The target was 7,8-dihydroneopterin aldolase from Actinomycetota.

Target sequence: MAVTQPSNSDCIQLRGLRVVCVVGVLPEERERAQPLELDIDIYSDLSAAGDSDDLQDTVDYGSVAQTIEEICLEAKVQLLERLAQLVAERLLELDGVSTVEVTVKKIRPPVPSDLNFSAVRVTRHRQRT

Starting antibody Fv, numbered sequentially along each chain: VH: QVHLVQSGAEVKKPGASVKVSCKASGYDFDDYAVHWVRQAPGQRLEWMGWIFPGYNHTRYSQKFQDRVTITRDTSASTAYMELSSLRSEDTAVYYCALEDIYSTSYSFEIWGQGTMVTVSS VL: DIVMTQSPDSLAVSLGERATINCKSSQNLLFSGYKKNYLAWYQQKPGQPPKLLFYWASTRASGVPDRFSGSGSGTDFTLTISSLQAEDVAVYYCHQNLKLPSTFGGGTKVEIK

A model of the two together, with the target as the first chain:
């Protein structure tokens, strides 16, 4: 599969962000929270932060993680695709972010098959205005 | 070995509040939802509510909704249940119980020893 | 609310004989995703917390003797003790946690005749 790279390949990665929230279509999934795991790539030019060693020149990972957790807890979506889109849209609002790739994993997919997880991955780009 | 220790017995007057603690050891507290279940003398077990790991994810039985607050302190591996506006019918043993959120059994394998709360004038 | 109805309320059984406890739920306990019946059984002795015996109706919890068996599906479930021992004197509860509020049966007291 061919993967189109963004024009700037510098990226900030969050891996294994665990969130416990309501998600899914099944009646049993609407009643209670379940564990999700998110992986996030935030594409942004990191050269300024690399030169300055200044937090003001980069993306605040702690704030991003908290924002993602709040979205997951409040959204109560049916589809992982919708959750991934909401997260990506919010992260694209950050200054200097050109592209976001979001993976949302359902750690305990409600199927009889023995799966480690089911997941969606979306890539979203900042719209030019 | 996984172990839950609850706070000691309490004697309260009607109208007061009680706060029961449930401290966990021997496991990752964030892998578990904490349930609170009470049992009045000679009566069946009665579910009061739960708290899941994460930000303010609580649910309460309709019966207790206006009087119960369940909280957790992950750094202390401790959950709390507070019941306000106590009445004599709130006299019971109060249990905390754990549901492993990764096992999908929805069963309560691990229980605290129970806390007797007596409400009398 | 899902009502859990146990029968009998009490049961006196001679040592070594079979004890049978029934539980009926007011709603189907089949979880559509996992294709499992979400019914649990607990044993409670005086002054002790409940102890898990079975989950998914028939799956034995760790450390539960082979003389215990769980069965049933949908709304009708059974706990069987094939050969009653003195240590099995307790109150037995069925439980569902599939739909809120989580609910327990009224209990079945098992005694030696």

All structures and binding outcomes were predicted by a computer model's assessment of the interface, and none was measured.

The first variant combined heavy p.Glu99Asp with light p.Phe31Val and p.Tyr34Gly, and scored far below its parent, the starting design. Heavy Glu99 had formed a salt bridge with target Arg32, while in CDR-L1, Phe31 had rested against target Glu28 and Tyr34 against the target's Arg108 to Pro110 loop. The shorter side chains may have lost that reach, but no reliable complex was predicted.

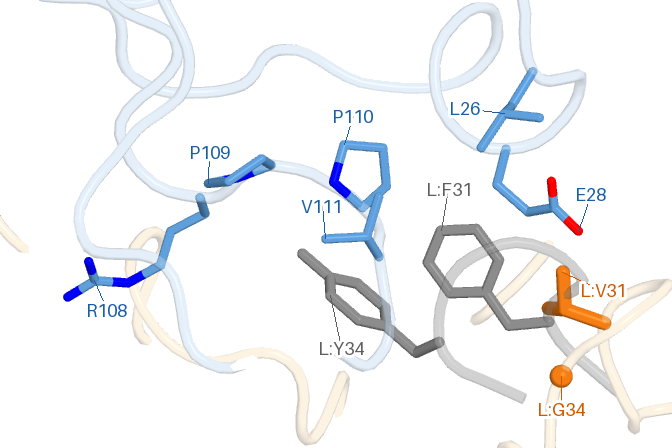
Light p.Tyr34Gly and p.Phe31Val, laid onto the parent's pose near target Glu28 and Arg108 to Val111, with old side chains gray, new ones orange and target residues blue. Dashes in these pictures mark polar contacts in a single prediction; only those that persist from model to model count as bonds in the text.

With heavy p.Tyr106Asp and light p.Gly33Ile and p.Lys99Ser, predicted affinity fell sharply. Heavy Tyr106 had leaned on target Arg32, light Lys99 had grazed target Glu31, and light Gly33 had lain beside target Leu26 and Pro110 to Pro112. Lost aromatic packing or crowding at the glycine were plausible causes, although the pose was too uncertain to tell.

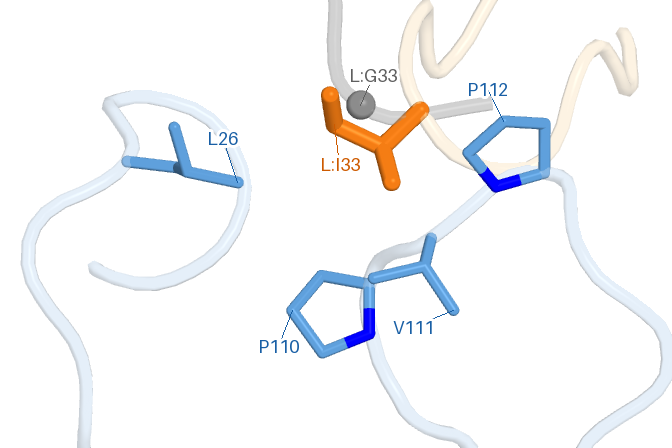
Light p.Gly33Ile with target Leu26, Pro110, Val111 and Pro112.

The single swap light p.Leu100Ile, in CDR-L3, scored level with the parent and was not kept. Isoleucine retained the backbone hydrogen bond to target Glu31 and added packing there, perhaps offset by heavy His57 losing contact with target Ala33.

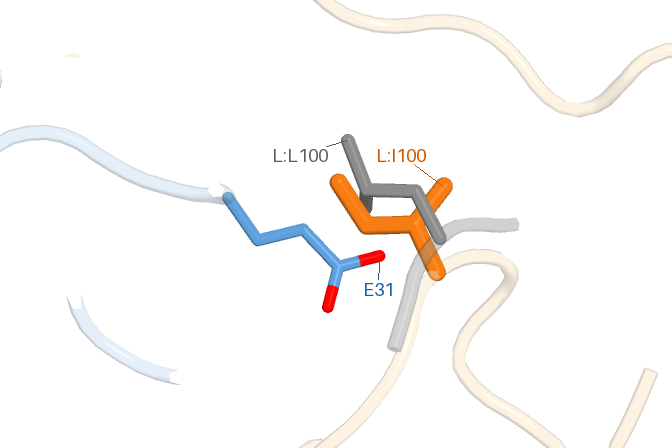
Light p.Leu100Ile beside target Glu31.

Heavy p.Pro53His, p.Tyr55Arg and p.Tyr102Ile were together expected to reduce affinity. In CDR-H3, Tyr102 had hydrogen-bonded to target Arg18 and lain against Arg18, Pro35 and Ile107, whereas isoleucine, lacking the ring and hydroxyl, only brushed target Ile107 and Arg108. Heavy Arg55 gave up the contact with target Leu73, and heavy His53 made only glancing contacts. New bonds to target Arg108 elsewhere apparently did not compensate.

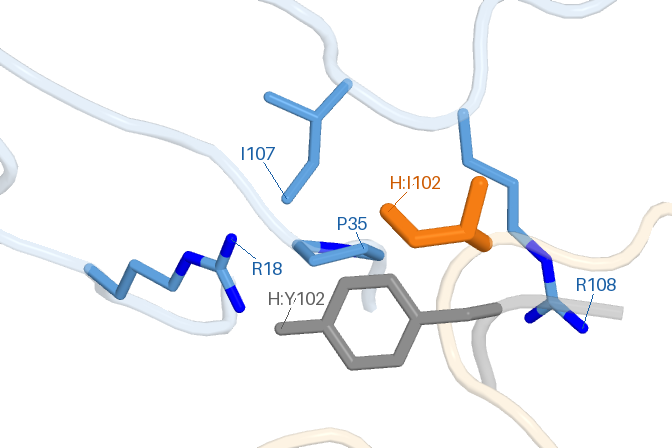
Heavy p.Tyr102Ile with target Arg18, Pro35, Ile107 and Arg108.

A variant carrying light p.Leu30Lys, p.Asn97Ile and p.Leu98Ile scored far below the parent. Light Ile97 kept its backbone bond to target Arg32, but light positions 30 and 98 loosened from target Glu28. Light Ser32 and Tyr34 also lost their hydrogen bonds to target Glu28 and Arg108, respectively, suggesting that the swaps had unsettled CDR-L1.

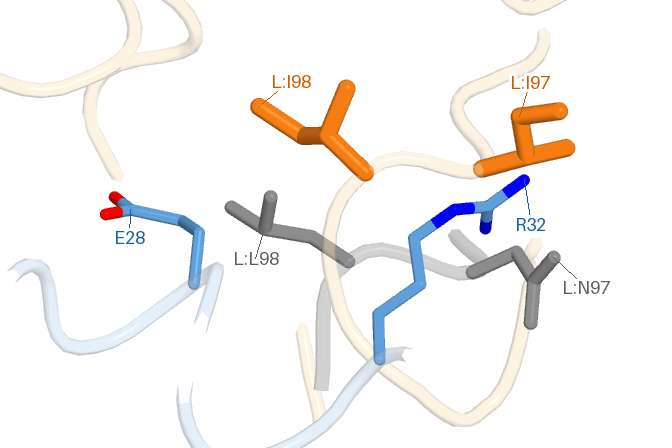
Light p.Leu98Ile and p.Asn97Ile near target Glu28 and Arg32.

With heavy p.Phe52Met and light p.Phe31His and p.Tyr38Leu, predicted affinity rose, and this variant became the parent. The flexible, nonpolar Met52 of CDR-H2 stayed against target Val20 but left Ala33. Light His31 preserved the ring contact with target Glu28, and light position 38 made no consistent contact before or after. Elsewhere, heavy Asp28 and Arg59 gained salt bridges to target Arg18 and Glu31, respectively, and light Lys35 met target Pro112. The benefit may therefore have been indirect, and could not be assigned to one swap.

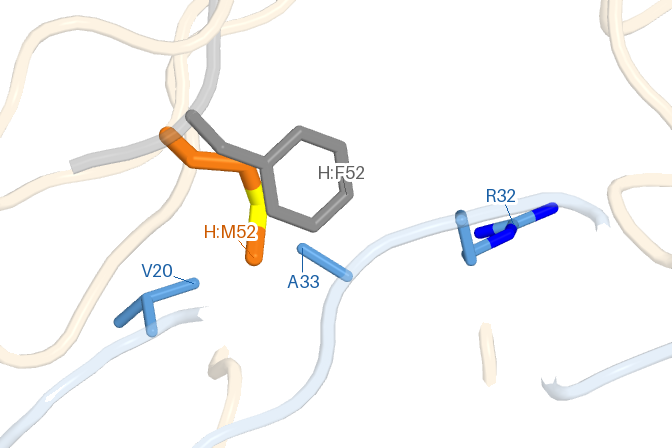
Heavy p.Phe52Met with target Val20, Arg32 and Ala33.

Heavy p.Asp31Ser with light p.Leu98Ile and p.Leu100Ile left predicted affinity about the same, and the parent was retained. The isoleucines maintained the contacts with target Glu28 and Glu31. Serine removed a salt bridge to target Arg18, and heavy Arg59 lost its bridge too, suggesting that these charge pairs contributed little on balance.

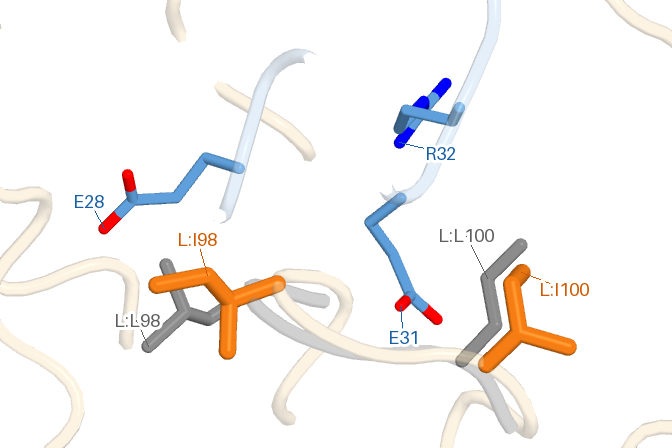
Light p.Leu98Ile and p.Leu100Ile with target Glu28, Glu31 and Arg32.

Heavy p.Asp30Glu and p.Arg59Gln, together with light p.His31Lys, were expected to reduce affinity greatly. In the parent, the heavy Asp30 backbone had bonded to target Arg18, heavy Arg59 had paired with target Glu31, and light His31 had met target Glu28. The swaps removed a charge at one site and a ring at another, but without a dependable pose the cause remained unresolved.

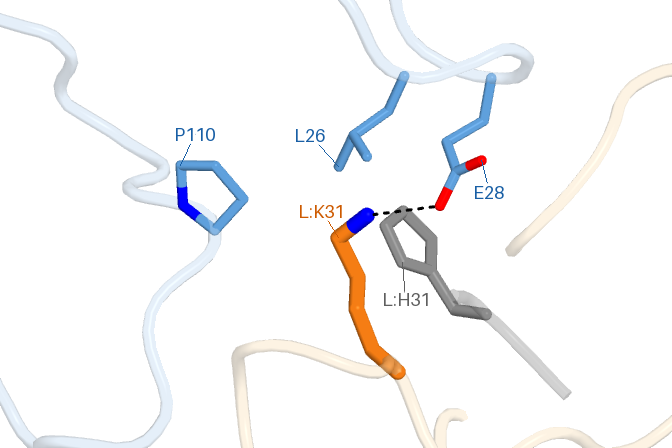
Light p.His31Lys with target Leu26, Glu28 and Pro110.

The variant with heavy p.Trp50Asn and p.Arg59Lys and light p.Tyr34Ile scored about even with the parent and was set aside. Heavy position 50 lost its packing against target Arg32, and heavy Lys59 only skimmed target Glu31. Light Ile34 still met target Pro110 but lacked the tyrosine's bond to the target Arg108 backbone. New bonds from heavy Glu99 and Asp100 to that arginine may have balanced these losses.

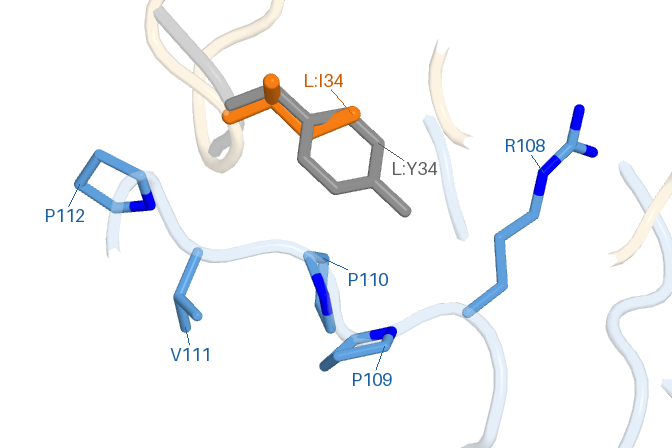
Light p.Tyr34Ile beside target Arg108 to Pro112.

Under heavy p.Asp30Pro and p.Tyr102Asp plus light p.Gly33Glu, predicted affinity fell steeply, and the binder could not be placed reliably. Aspartate was probably a poor substitute for a ring lying against target Pro35 and Ile107. Proline might also have strained the backbone that bonded to target Arg18, while glutamate added bulk and charge near target Leu26 and Pro110.

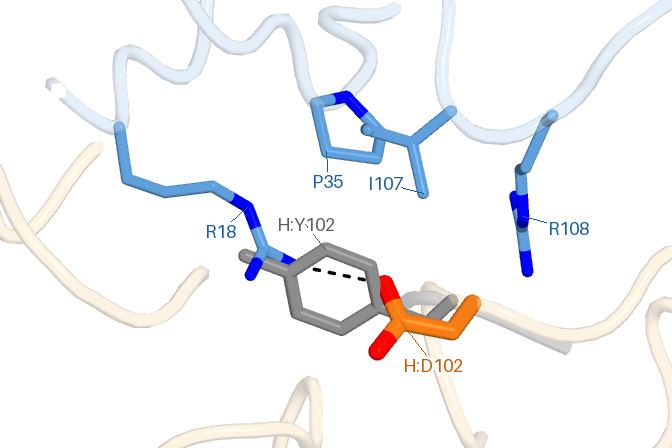
Heavy p.Tyr102Asp with target Arg18, Pro35, Ile107 and Arg108.

Heavy p.Tyr55Asn, alone, scored above the parent and was carried forward. This CDR-H2 tyrosine had contacted target Glu69 and Leu73, hydrogen-bonding to the former. Asparagine instead settled against target Val19 and Val20 and bonded to the Val20 backbone, so a compact amide seemed well matched to this strand. In CDR-H3, Glu99 and Asp100 gained bonds to target Arg108 and Ile101 met target Ile107, although the salt bridges of heavy Asp28 and Arg59 disappeared.

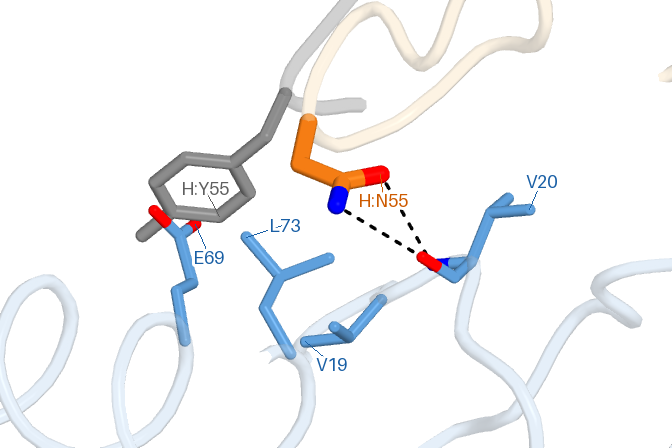
Heavy p.Tyr55Asn, with the old binder laid onto the new pose, near target Val19, Val20, Glu69 and Leu73.

Light p.Lys35Gln made no appreciable difference to predicted affinity and was not adopted. In this background neither side chain held a steady contact with the target, which probably explained why the charge was dispensable.

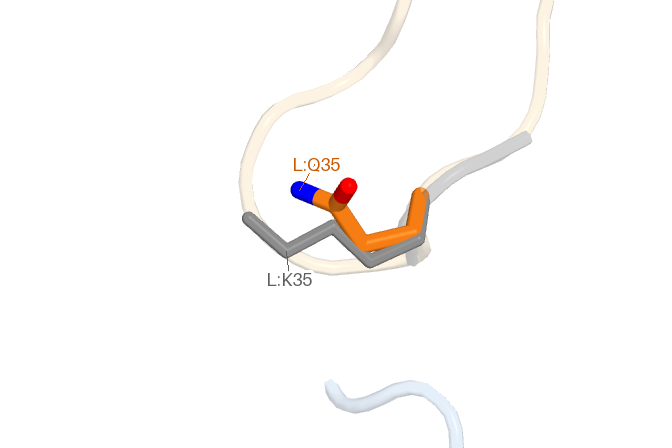
Light p.Lys35Gln, with no target residue close enough to be drawn.

Heavy p.Pro53Leu and p.Gly54Ala with light p.Gly33Glu scored far below the parent. Light Glu33 formed a salt bridge with target Lys106 but also approached the like charge of target Glu29, and the pose shifted. Although heavy Ala54 gained packing against target Val20, heavy Asp30 and Asp31 lost their bonds to target Arg18, and heavy Asn55 left target Val19. Charge repulsion or a reshaped CDR-H2 could each have contributed.

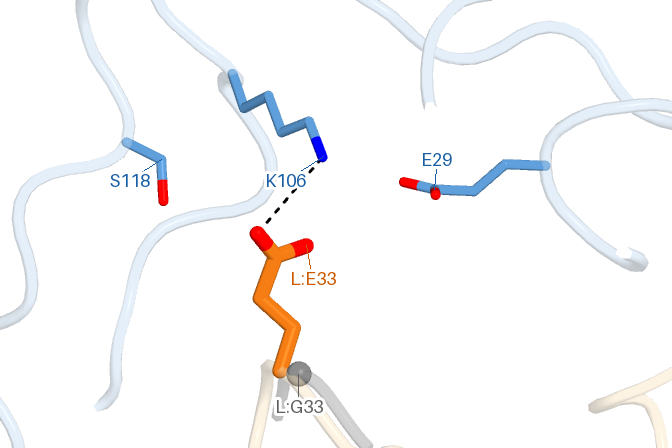
Light p.Gly33Glu, with the old binder laid onto the new pose, near target Glu29, Lys106 and Ser118.

The combination of heavy p.Ser103Val and p.Tyr106Ala with light p.Gly33Asp was expected to reduce affinity severely. Alanine removed a ring that had rested on target Arg32 and Arg108, valine added branching where the binder's backbone had bonded to Arg108, and aspartate again put an acid in place of the CDR-L1 glycine. No trustworthy pose emerged to separate these possible causes.

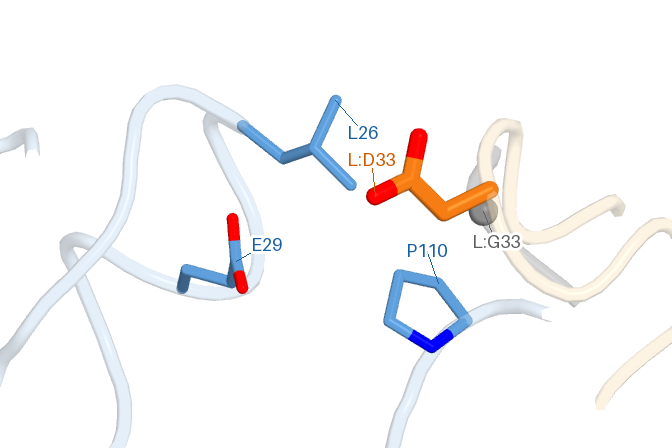
Light p.Gly33Asp with target Leu26, Glu29 and Pro110.

Heavy p.Trp50Gln and p.Ser103Ala with light p.Tyr34His were expected to enhance affinity, and all three were kept. Heavy Ala103 retained the backbone bond to target Arg108, which required no hydroxyl. Light His34 stayed against target Pro110 but gave up the contacts with Arg108 and Pro109. Heavy Gln50 scarcely reached target Arg32, which also lost its contacts with heavy Glu99 and Tyr106. These changes, mostly losses, did not explain the gain.

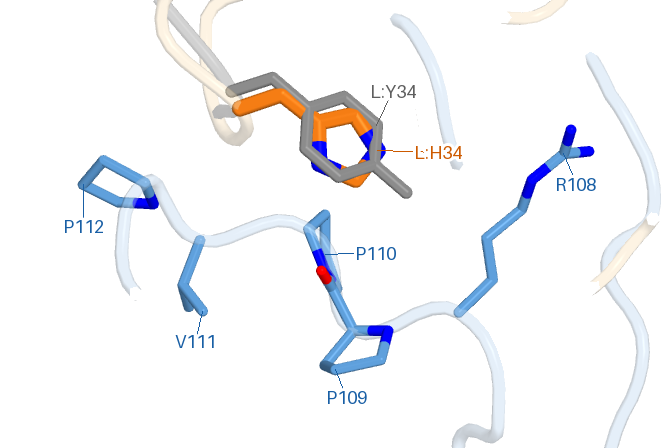
Light p.Tyr34His beside target Arg108 to Pro112.

With heavy p.Asp30Glu and p.Tyr106Ile and light p.Leu100Lys, predicted affinity fell far below the parent's. Heavy Asp30 had bonded through its backbone to target Arg18, heavy Tyr106 had lain against target Arg108, and light Leu100 against target Arg32. Losing the ring or bringing lysine near an arginine could have been costly, though the complex was too uncertain to confirm either.

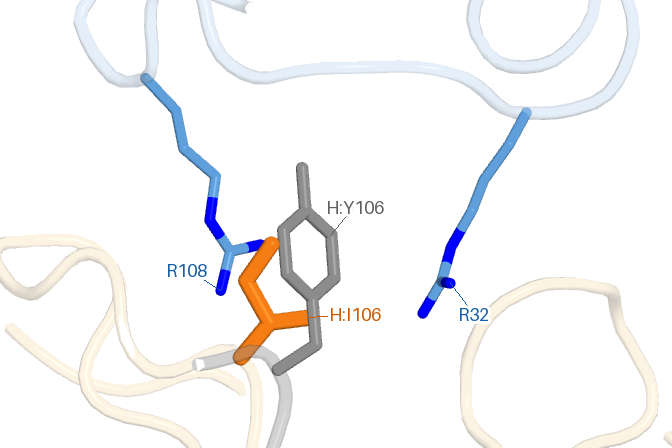
Heavy p.Tyr106Ile, laid onto the parent's pose near target Arg32 and Arg108.

The best design scored far above the start and had a confidently predicted interface. It carried heavy p.Trp50Gln, p.Phe52Met, p.Tyr55Asn and p.Ser103Ala, with light p.Phe31His, p.Tyr34His and p.Tyr38Leu.

Final sequence: VH: QVHLVQSGAEVKKPGASVKVSCKASGYDFDDYAVHWVRQAPGQRLEWMGQIMPGNNHTRYSQKFQDRVTITRDTSASTAYMELSSLRSEDTAVYYCALEDIYATSYSFEIWGQGTMVTVSS VL: DIVMTQSPDSLAVSLGERATINCKSSQNLLHSGHKKNLLAWYQQKPGQPPKLLFYWASTRASGVPDRFSGSGSGTDFTLTISSLQAEDVAVYYCHQNLKLPSTFGGGTKVEIK

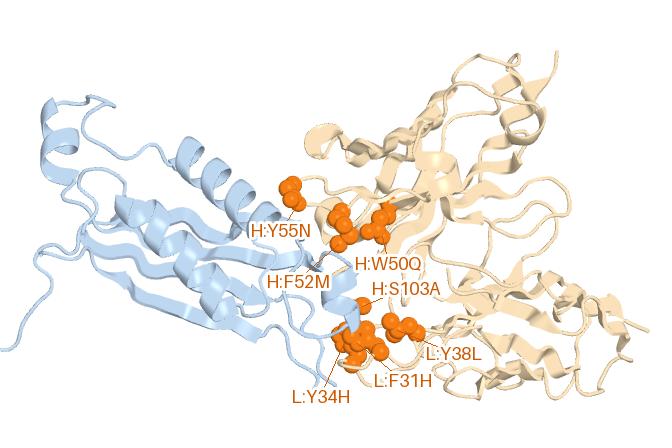
The whole final complex, with the target pale blue, the binder pale orange and side chains that differ from the start as orange spheres.

Overall, the predictions favored a binder that held three regions of the target. At the target's Arg18 to Val20 strand, they favored a small amide at heavy 55, the only improvement traced to a single swap, alongside nonpolar packing from heavy 52 and a backbone bond from heavy Asp30. At target Ile107 to Pro112, the preferred design offered an acid at heavy 99, backbone bonds from heavy 100, 101 and 103, and packing from heavy Ile101, Tyr102 and Tyr106 and light His34. At target Glu28 to Arg32, it used a ring at light 31, hydrogen bonds from light Ser32 and Asn97, a positive charge at light 99 and an aliphatic side chain at light 100.

The predictions argued against replacing light Gly33 or heavy Asp30, Tyr102 or Tyr106, since every variant that did so scored below its parent, although always in company with other swaps. Large aromatics at heavy 50, 52 and 55 were dispensable, and salt bridges alone were a poor guide to predicted affinity.